The starting design was an antibody Fv, a heavy chain (HC) paired with a light chain (LC), posed against a WGR domain-containing protein from Corallococcus. It sat across a strand-rich face of the target, with loops from both chains sharing the contact. Every structure and every judgement of binding here was computed from predicted complexes; nothing was measured, and whether any of these designs really binds is unknown. Residues are numbered sequentially along each chain as shown.

Target: MSHFLANEALRSVVLYHPKPTEGWRYAVYTRKGGILDGRLLDSTPSTSFDEAQARMEQKLVELFGRPSTLRWEETSPGWWTGEALDGEA

Starting design, heavy chain then light chain: VH: QVQLVQSGAEMKKPGSSVKVSCKASGGTFDIIVFDWVRQAPGQGLEWMGGINPEYDYTKYAEKFQGRLTITADRATNTAYMELSSLRFEDTAIYYCARLEYDPSYGKQKEYWGQGTLVTVSS VL: DIVMTQSPLSLPVTPGEPASISCRSNQSLIGSPDINNINWYLQRPGQSPQVLIYFVDFRSPGVPDRFSGSGSGTDFTLKISRVEAEDVGVYYCMQRLDNVATFGPGTKVDIK

Co-folded model of the target and the binder:
């Protein structure tokens, strides 16, 4: 809807299950230290990481107004970190 | 466990400046934000601004833009606020708060200092 | 500009009974309902504020389970299932996004 972070640069995003009974949550970190978190609405406890990742990347386009390229790594069980790759303009 | 210790109470004249320090003791986290919040006598909490010291990233409430400066020293784990052109209505308790994020685990912790009374009087 | 309101502003309570405090934002941040960065704080008399609830419904470590949060969009609620004497003080909601915070006016909870 709006590009709230259009003037910011993505550093990383964390994508995770906070509880076994909930869907996915996310935290977006900008390179200048901004923090934005929320929930992937319509996700459920059974939503796979691949689906959650796709929805999260779409949310990042909504927030930044442009696509991002990320390298994702599971940093602990149920917790993934996507690091922004340099060279995105 | 992190503890925040603020500098002592200040008595100031209108038109002068005050600088309050906030020293954190305890561990290191990947992302840290220091906030400054004040509370005038009998009133609620008012956010003034904050800083992410790693990136020297500072935000101020519009009301304080132009007379508030927030800084931090990562080496000493200390945040500072300086408020200039003091007025009688700046009499308040000034709190620092430290927000700590662990992005690998999505954890957040928040600690508050003891407060610093700043009294502005003739 | 985000404006937070709270209801009631003063809440006399009887120990052992439930209490409920409402918080309302004049708008959702950026118009997205999935962004719910509401925290709840308690300031006991003579003390610094302490966080009770993060992100609408996450209890901070050490906070008793009689405290719970709920809500979405622009409307949020803090509940105390059984009020105890140590629960007196002023309760604030706060909305935070991108390191910008806005506190509500506070709800003073006191024993009848």
């Amino acid at each position: 809807m709006s590009h709230f972070l259009a003037n910011e640069a993505l550093r990383s995003v964390v994508l995770y299950h906070p509880k076994p009974t909930e869907g996915w949550r996310y935290a977006v970190y900008t390179r200048k230290g901004g923090i934005l978190d929320g929930r992937l609405l319509d996700s459920t406890p059974s939503t796979s990481f691949d689906e959650a990742q796709a929805r999260m990347e779409q949310k990042l386009v909504e927030l930044f107004g442009r696509p991002s390229t990320l390298r994702w790594e599971e940093t602990s069980p149920g917790w993934w970190t996507g690091e922004a790759l340099d060279g995105e303009a | 466990q992190v503890q925040l210790v603020q500098s002592g109470a200040e008595m100031k004249k209108p038109g002068s400046s005050v600088k309050v320090s906030c020293k954190a003791s305890g561990g290191t986290f990947d992302i840290i934000v220091f906030d400054w919040v004040r509370q005038a006598p009998g009133q609620g909490l008012e956010w003034m601004g904050g800083i992410n010291p790693e990136y020297d990233y500072t935000k101020y409430a519009e009301k304080f833009q132009g007379r508030l400066t927030i800084t931090a020293d990562r080496a000493t784990n200390t945040a500072y606020m300086e408020l200039s052109s003091l007025r009688f209505e700046d009499t308040a308790i000034y709190y620092c708060a430290r927000l700590e994020y662990d992005p690998s685990y999505g954890k957040q912790k928040e600690y508050w200092g003891q407060g610093t009374l700043v009294t502005v009087s003739s | 500009d985000i404006v937070m309101t709270q209801s009631p502003l003063s809440l006399p309570v009887t120990p052992g009974e439930p209490a409920s405090i409402s918080c309302r934002s004049n708008q959702s941040l950026i118009g997205s309902p999935d962004i719910n960065n509401i925290n709840w704080y308690l300031q006991r008399p003579g003390q610094s504020p302490q966080v009770l609830i993060y992100f609408v419904d996450f209890r901070s470590p050490g906070v008793p389970d009689r405290f719970s949060g709920s809500g979405s969009g622009t409307d949020f609620t803090l509940k105390i299932s059984r009020v105890e004497a140590e629960d007196v003080g002023v309760y604030y909601c706060m909305q935070r996004l991108d390191n910008v915070a806005t506190f509500g006016p506070g709800t003073k909870v006191d024993i009848k």

In the starting model, HC Ile31 packed on the target's Arg11 and Tyr29, HC Tyr101 also packed on Tyr29, and HC Tyr55 and Tyr57 lay against the target's Arg31 and Lys32. On the light chain, Asp34 formed a salt bridge with the target's Lys59, and Asp57 formed salt bridges with its Arg25 and Arg39. LC Ile30 and Leu97 packed on the target's Phe4, while LC Asp98 sat close to Glu8, a residue of like charge. This design was the first running best.

The first mutant carried LC Ile30→Asp and LC Asp34→Arg. Ile30 had packed on the target's Phe4. Asp34 had made its salt bridge with Lys59, a hydrogen bond to Tyr26, a backbone pairing with Arg39 and a packing contact with Leu41. The double mutation was expected to weaken binding severely, so the running best stood. No reliable interface was predicted for either new residue. A likely reason is charge: the pair put an acid beside a greasy phenylalanine and a positive side chain opposite a lysine.

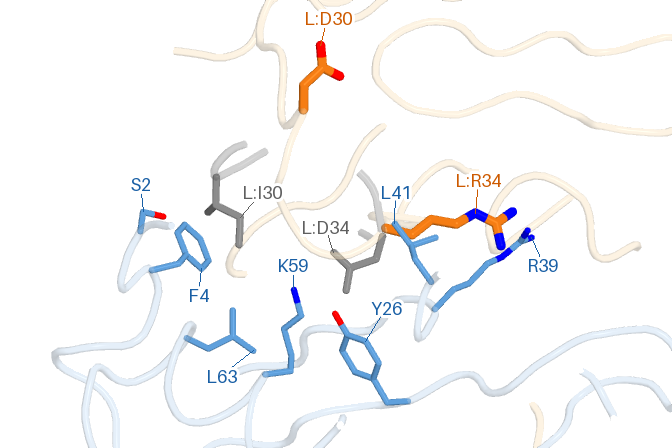
LC Ile30→Asp and LC Asp34→Arg laid onto the earlier pose, near the target's Phe4, Tyr26, Arg39, Leu41 and Lys59, with the old side chains in gray, the new ones in orange and the target's residues in blue. In every panel, a dashed line is a polar contact in that particular model; the text goes by what most predictions agree on, which may be fewer bonds.

The next mutant combined HC Tyr55→Gly with LC Phe55→Tyr. HC Tyr55 had packed on the target's Arg31, and LC Phe55 on its Asp37. Together, the mutations were predicted to leave the binder's hold on the target looser than that of the running best, and they were not kept. Neither new residue was placed with confidence. Glycine has no side chain to cover an arginine, which may have contributed, but the two changes could not be separated.

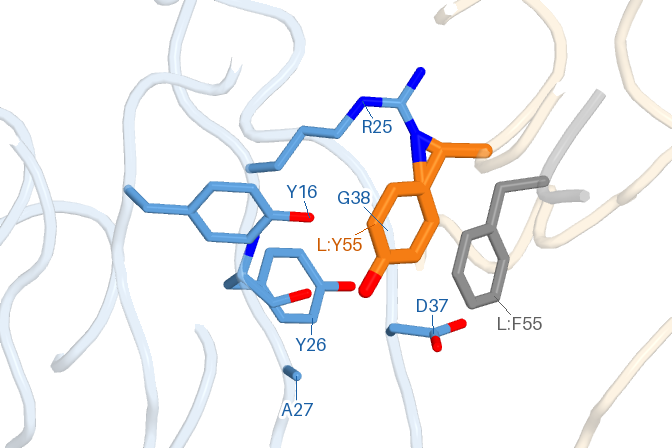
LC Phe55→Tyr beside the target's Arg25, Ala27, Asp37 and Gly38.

HC Gly106→Gln and LC Asp34→Asn came next. Gly106 had only grazed the target's Trp79, whereas Asp34 held the contacts already described with Lys59, Tyr26, Arg39 and Leu41. With the running best as the baseline, this pair was predicted to lower affinity for the target, and the running best was retained. The model gave no dependable contacts for either replacement. Asparagine is close to aspartate in size but carries no charge, so a lost salt bridge to Lys59 is a plausible part of the cause; the glutamine's share remained unknown.

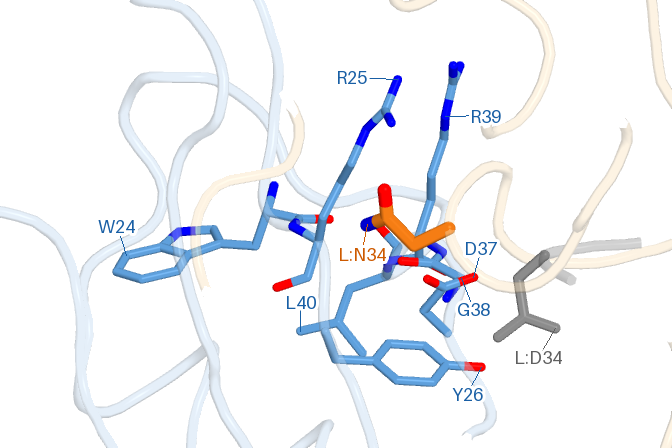
LC Asp34→Asn laid onto the earlier pose, near the target's Tyr26, Asp37, Gly38 and Arg39.

HC Ile31→Val was then tried alone, at the residue that packed on the target's Arg11 and Tyr29. If the binder underwent this mutation, its complex with the target was expected to form about as readily as before. The mutation was not carried forward. Val31 still packed on Arg11 but no longer on Tyr29. Valine is only slightly smaller than isoleucine and just as nonpolar, which probably explains the small effect.

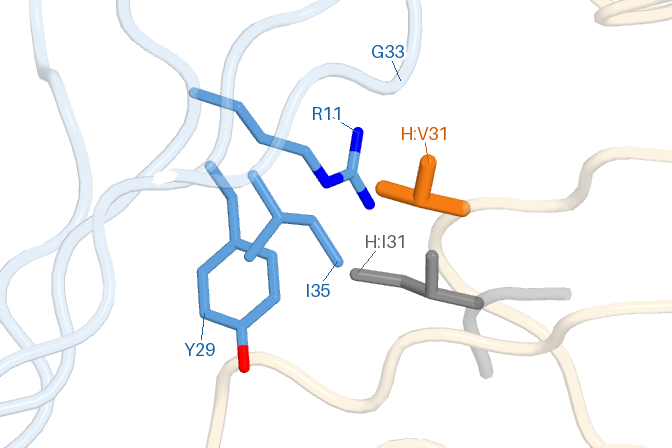
HC Ile31→Val near the target's Arg11, Tyr29, Gly33 and Ile35.

HC Ser104→Arg followed. Ser104 had contributed a hydrogen bond from its backbone to the target's Thr75. The complex between the target and the Arg104 variant was predicted to bind more tightly than the running best, and Arg104 was carried forward. The new side chain itself made only slight contact with Trp79. Elsewhere, the side chain of HC Asn52 now hydrogen-bonded to the backbone of Gly33, and HC Tyr55 and Tyr57 packed on Gly33 and Gly34. These contacts do not fully explain the gain. The site does include the acidic Glu73 and Glu83, so an added positive charge may have helped.

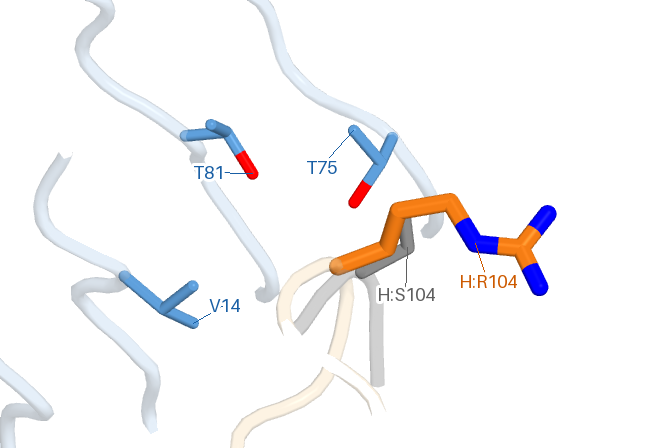
HC Ser104→Arg near the target's Val14, Thr75 and Thr81.

Built on that new running best, the next mutant paired HC Tyr57→His with HC Tyr105→Leu. Tyr57 had packed on the target's Lys32, Gly33 and Gly34, while Tyr105 had brushed against Trp79. The pair was expected to weaken binding and was dropped. His57 kept its packing on Lys32 and gained a side-chain hydrogen bond to that residue's backbone, but lost the two glycines; Leu105 still only brushed Trp79. Both replacements are smaller than tyrosine, and reduced coverage may have mattered, though neither mutation can be blamed alone.

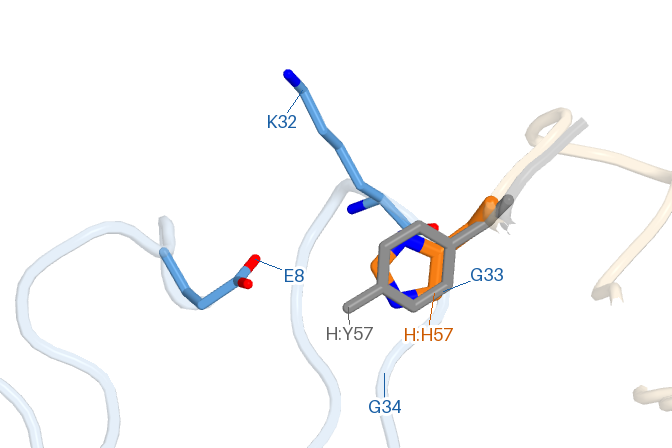
HC Tyr57→His near the target's Glu8, Lys32, Gly33 and Gly34.

HC Arg104→Lys tested the recently introduced arginine, which had made only light contact with the target's Trp79. The mutation was predicted to leave the binder's hold on the target much as it was, and Arg104 was retained. Lys104 lay loosely near Thr75, Ser76 and Trp79. The two side chains share a positive charge and a long, flexible reach, which fits their near equivalence.

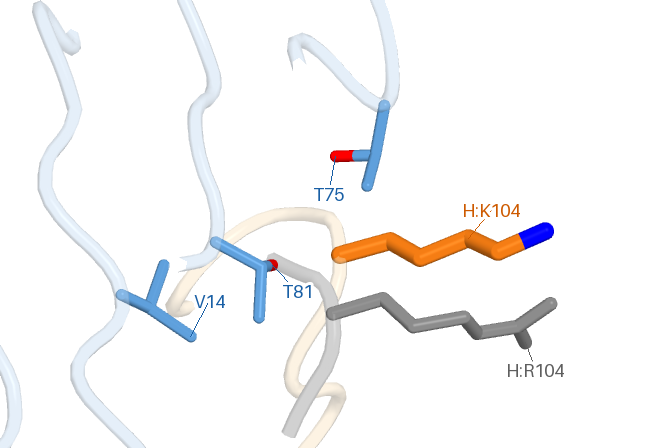
HC Arg104→Lys near the target's Val14, Thr75 and Thr81.

Two light-chain mutations, Asp34→Gly and Leu97→Ser, were made together. Asp34 still bridged to the target's Lys59, paired through its backbone with Arg39 and packed on Leu41; Leu97 packed on Phe4 and Leu36. Relative to the running best, the pair was predicted to lower affinity greatly, and it was rejected. Neither residue could be placed reliably at the interface. The pair removed both a negative charge facing a lysine and a nonpolar side chain facing nonpolar residues, a plausible joint cause.

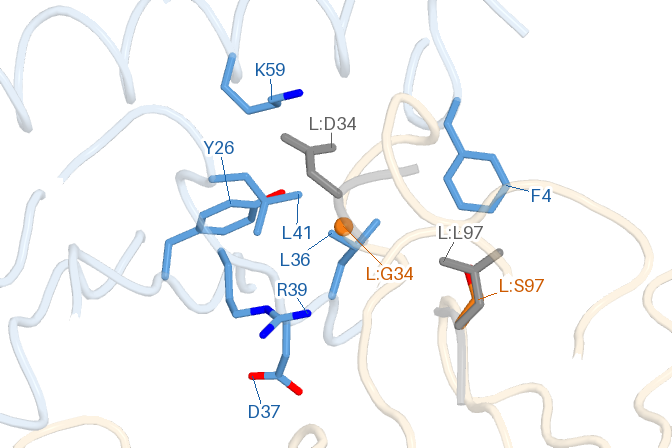
LC Asp34→Gly and LC Leu97→Ser laid onto the earlier pose, near the target's Phe4, Leu36, Arg39, Leu41 and Lys59.

HC Tyr105→Phe and HC Gly106→Asp altered neighboring positions. Tyr105 had touched the target's Trp79 lightly, and Gly106 had done the same with Tyr16 and Trp79. If the binder carried both mutations, its complex was expected to form far less readily, so neither was adopted. No trustworthy contacts emerged for the new pair. Placing a charged side chain where glycine had met two aromatic residues may have been costly, but the phenylalanine's effect was not isolated.

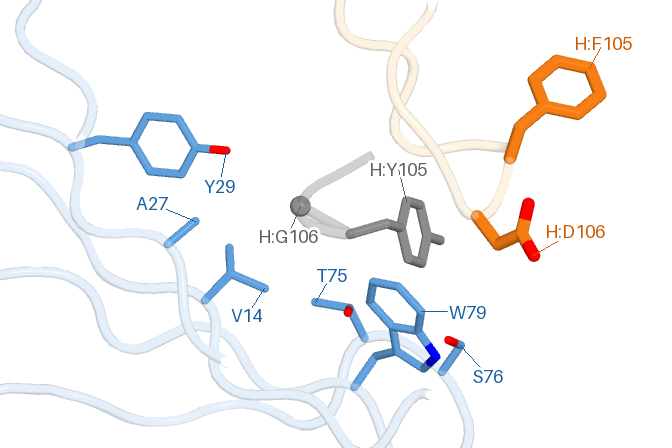
HC Tyr105→Phe and HC Gly106→Asp laid onto the earlier pose, near the target's Val14, Tyr29, Thr75, Ser76 and Trp79.

HC Tyr105→Asn examined the first of those positions by itself, again replacing a residue that had only light contact with the target's Trp79. The complex between the target and the Asn105 variant was predicted to bind less tightly than the running best, and Tyr105 stayed. Asn105 lay lightly against Val14 and Trp79. Tyr55 moved its packing from Gly33 to Arg31, and Asn52 lost its hydrogen bond to the backbone of Gly33. Loss of a large aromatic side chain is one possible reason, although Tyr105's own modest contacts did not make its importance obvious.

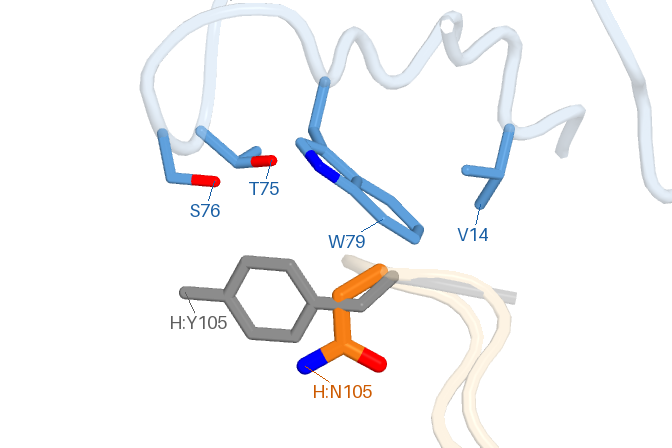
HC Tyr105→Asn near the target's Val14, Thr75, Ser76 and Trp79.

LC Asp34→Thr, a single mutation, again replaced the partner of the target's Lys59, Arg39 and Leu41. It was expected to weaken binding severely, and Asp34 was kept. Thr34 had no reliably predicted contacts. Threonine is polar but uncharged, so it cannot form the salt bridge to Lys59, the most likely reason for the loss.

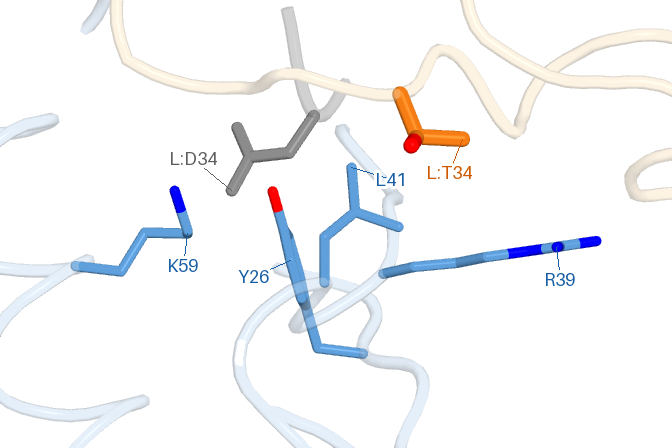
LC Asp34→Thr near the target's Tyr26, Arg39, Leu41 and Lys59.

LC Asn37→Arg changed a residue that both hydrogen-bonded to and packed on the target's Asp37. The mutation was predicted to leave the binder's hold on the target far looser than that of the running best, and it was discarded. Arg37 was not confidently positioned. Charge alone might have favored an arginine beside an aspartate, so the contacts offer no clear explanation; the arginine's greater bulk may have been hard to accommodate.

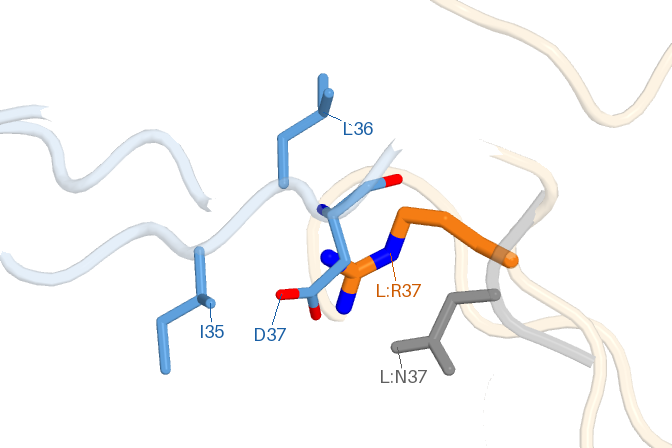
LC Asn37→Arg laid onto the earlier pose, near the target's Ile35, Leu36 and Asp37.

HC Ile31→Val returned, this time with HC Asn52→Pro. Ile31 packed on the target's Tyr29, and the side chain of Asn52 hydrogen-bonded to the backbone of Gly33. Against the running best, the pair was predicted to lower affinity greatly, and neither mutation was retained. The binder shifted on the target: Val31 only grazed Arg11, Pro52 packed on Lys32, and HC Tyr55 lost a hydrogen bond to Arg11. Proline's side chain cannot replace asparagine's hydrogen bond. That may have mattered, particularly as valine alone had made little difference in the starting design, but proline was not tested separately.

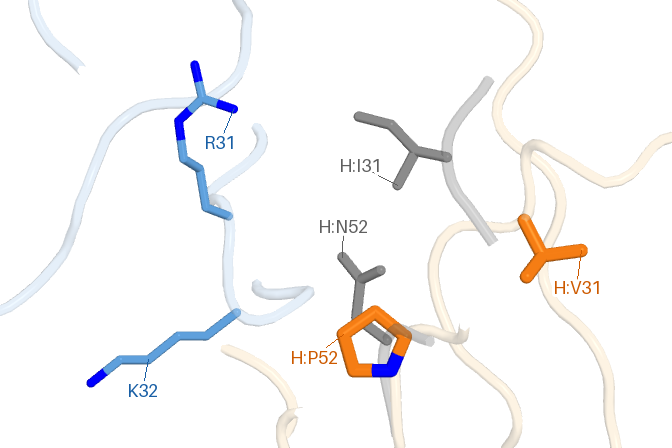
HC Ile31→Val and HC Asn52→Pro, with the old binder laid onto the new pose, near the target's Arg31 and Lys32.

LC Ser32→Asp and LC Asp98→Leu were introduced together. Ser32 had no steady contact with the target. Asp98 packed on Phe4 and paired through its backbone with Ile35, but lay near the like-charged Glu8. If the binder underwent both mutations, its complex with the target was expected to form more readily, and both were carried forward. Asp32 formed a salt bridge with Lys59, albeit near the acidic Glu62. Leu98 packed on Leu5 and Gly34 and preserved the backbone pairing with Ile35. An added opposite charge and the removal of a like charge offer a reasonable joint explanation.

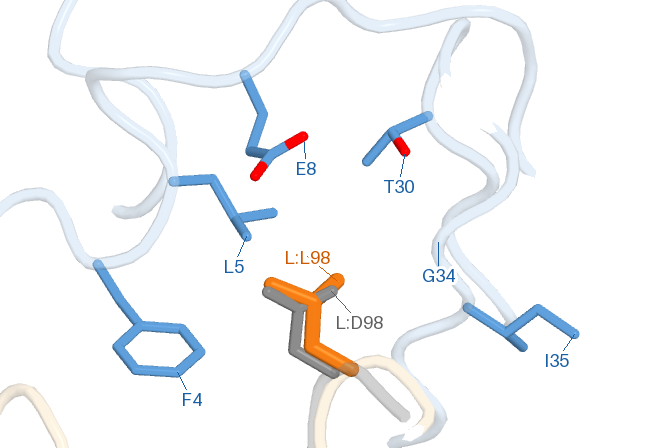
LC Asp98→Leu near the target's Phe4, Leu5, Glu8, Gly34 and Ile35.

The next mutant, on the updated running best, joined LC Asp34→Asn to LC Asp57→Gln. Asp34 bridged to the target's Lys59 and also contacted Tyr26, Arg39 and Leu41; Asp57 bridged to Arg25 while lying near Glu22. The complex with this variant was predicted to bind less tightly than the running best, and both aspartates stayed. Asn34 made only loose contacts around Asp37 to Leu41, and Gln57 merely skimmed Pro18. Both mutations removed a negative charge facing a basic residue, which probably contributed, in proportions that remained unknown.

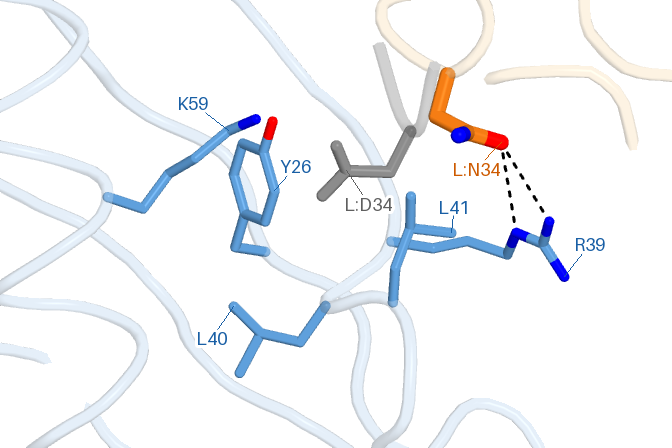
LC Asp34→Asn near the target's Tyr26, Arg39, Leu41 and Lys59.

LC Asp57→Glu then changed the second of those positions alone, where aspartate held its salt bridge with the target's Arg25. It was expected to weaken binding, and Asp57 remained. Glu57 kept that salt bridge and added another with Lys19, still close to Glu22. The local contacts therefore do not explain the loss; the longer side chain may simply have suited the site less well.

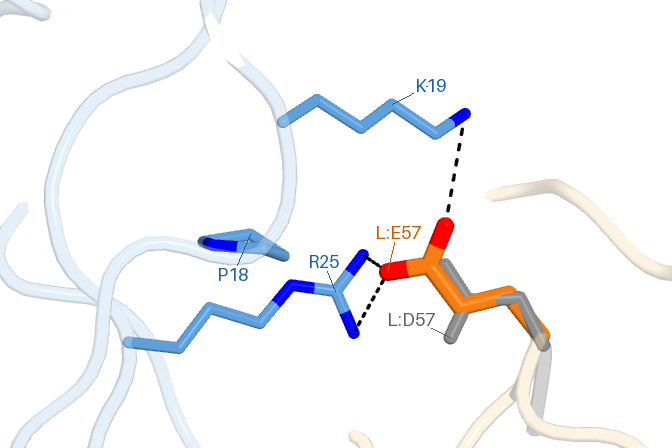
LC Asp57→Glu, with the old binder laid onto the new pose, near the target's Pro18, Lys19 and Arg25.

LC Ile30→Leu and LC Asn99→Tyr were made together. Ile30 packed on the target's Phe4; Asn99 packed on Gly34, and its side chain hydrogen-bonded to the backbones of Gly33 and Ile35. The pair was predicted to leave the binder's hold on the target tighter than that of the running best, and both mutations were carried forward. Leu30 packed on Phe4 and Leu36. Tyr99 hydrogen-bonded to Glu8 and Thr30 and packed on Glu8, Lys32, Gly33 and Gly34. Tyrosine's larger, aromatic yet polar side chain plausibly helped, though leucine's contribution was not separated.

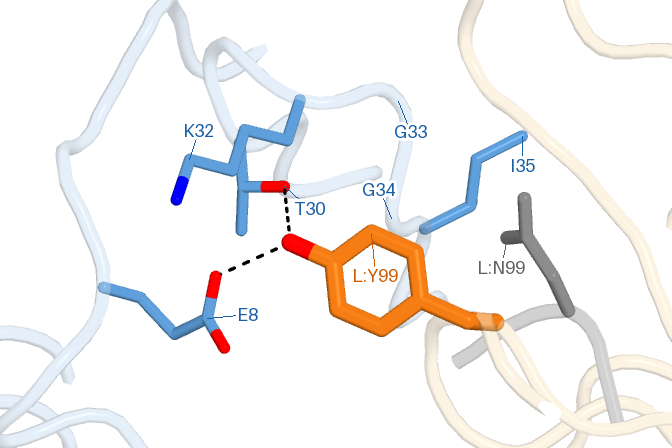
LC Asn99→Tyr near the target's Glu8, Thr30, Lys32, Gly33 and Gly34.

That last variant was the overall best, predicted to bind far more tightly than the starting design, with moderate confidence in its interface. It combined HC Ser104→Arg with LC Ile30→Leu, Ser32→Asp, Asp98→Leu and Asn99→Tyr. In its model, HC Arg104 formed salt bridges with the target's Glu73 and Glu83, despite lying near Arg71.

Final design, heavy chain then light chain: VH: QVQLVQSGAEMKKPGSSVKVSCKASGGTFDIIVFDWVRQAPGQGLEWMGGINPEYDYTKYAEKFQGRLTITADRATNTAYMELSSLRFEDTAIYYCARLEYDPRYGKQKEYWGQGTLVTVSS VL: DIVMTQSPLSLPVTPGEPASISCRSNQSLLGDPDINNINWYLQRPGQSPQVLIYFVDFRSPGVPDRFSGSGSGTDFTLKISRVEAEDVGVYYCMQRLLYVATFGPGTKVDIK

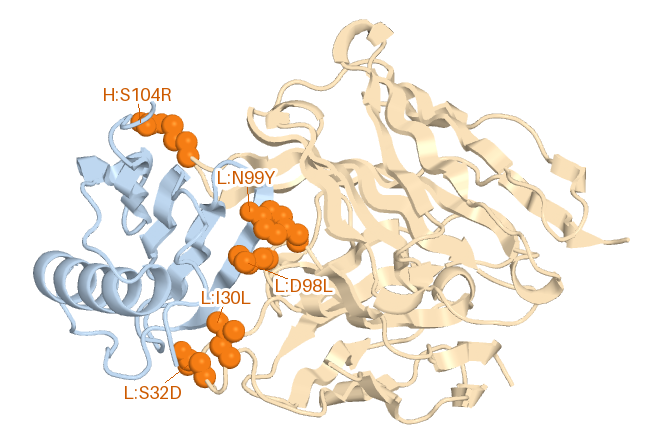
The whole final complex, with the target in pale blue, the binder in pale orange and the side chains that differ from the start shown as orange spheres.

Taken together, the predictions favored a binder that met this target's basic residues with precisely placed acids. LC Asp34, opposite Lys59 and Arg39, was the clearest case: threonine alone was predicted to be much worse, and arginine, asparagine and glycine also fared poorly in combinations. LC Asp57, facing Arg25, was best left as aspartate, since even glutamate was predicted to weaken binding. LC Asp32 appeared useful against Lys59, but was tested only alongside Leu98.

Around Phe4, Leu5 and Leu36, the predictions favored nonpolar side chains at LC positions 30, 97 and 98, with a tyrosine at LC 99 reaching Glu8, Thr30 and the glycines beyond. Support for each position came from paired mutations, so the individual contributions remain uncertain. LC Asn37 was best kept beside Asp37, where arginine was predicted to be much worse.

On the heavy chain, a long positive side chain suited position 104, near Glu73 and Glu83, with arginine and lysine nearly equivalent. Tyr105 was worth keeping, since asparagine alone was predicted to weaken binding. Position 31 tolerated either isoleucine or valine in the starting design. More tentatively, the paired mutants favored keeping tyrosines at HC 55 and 57, asparagine at HC 52, glycine at HC 106 and phenylalanine at LC 55. The main things to avoid were neutralizing or reversing the acids that face Lys59 and Arg25, and putting polar or charged groups against the nonpolar patch around Phe4.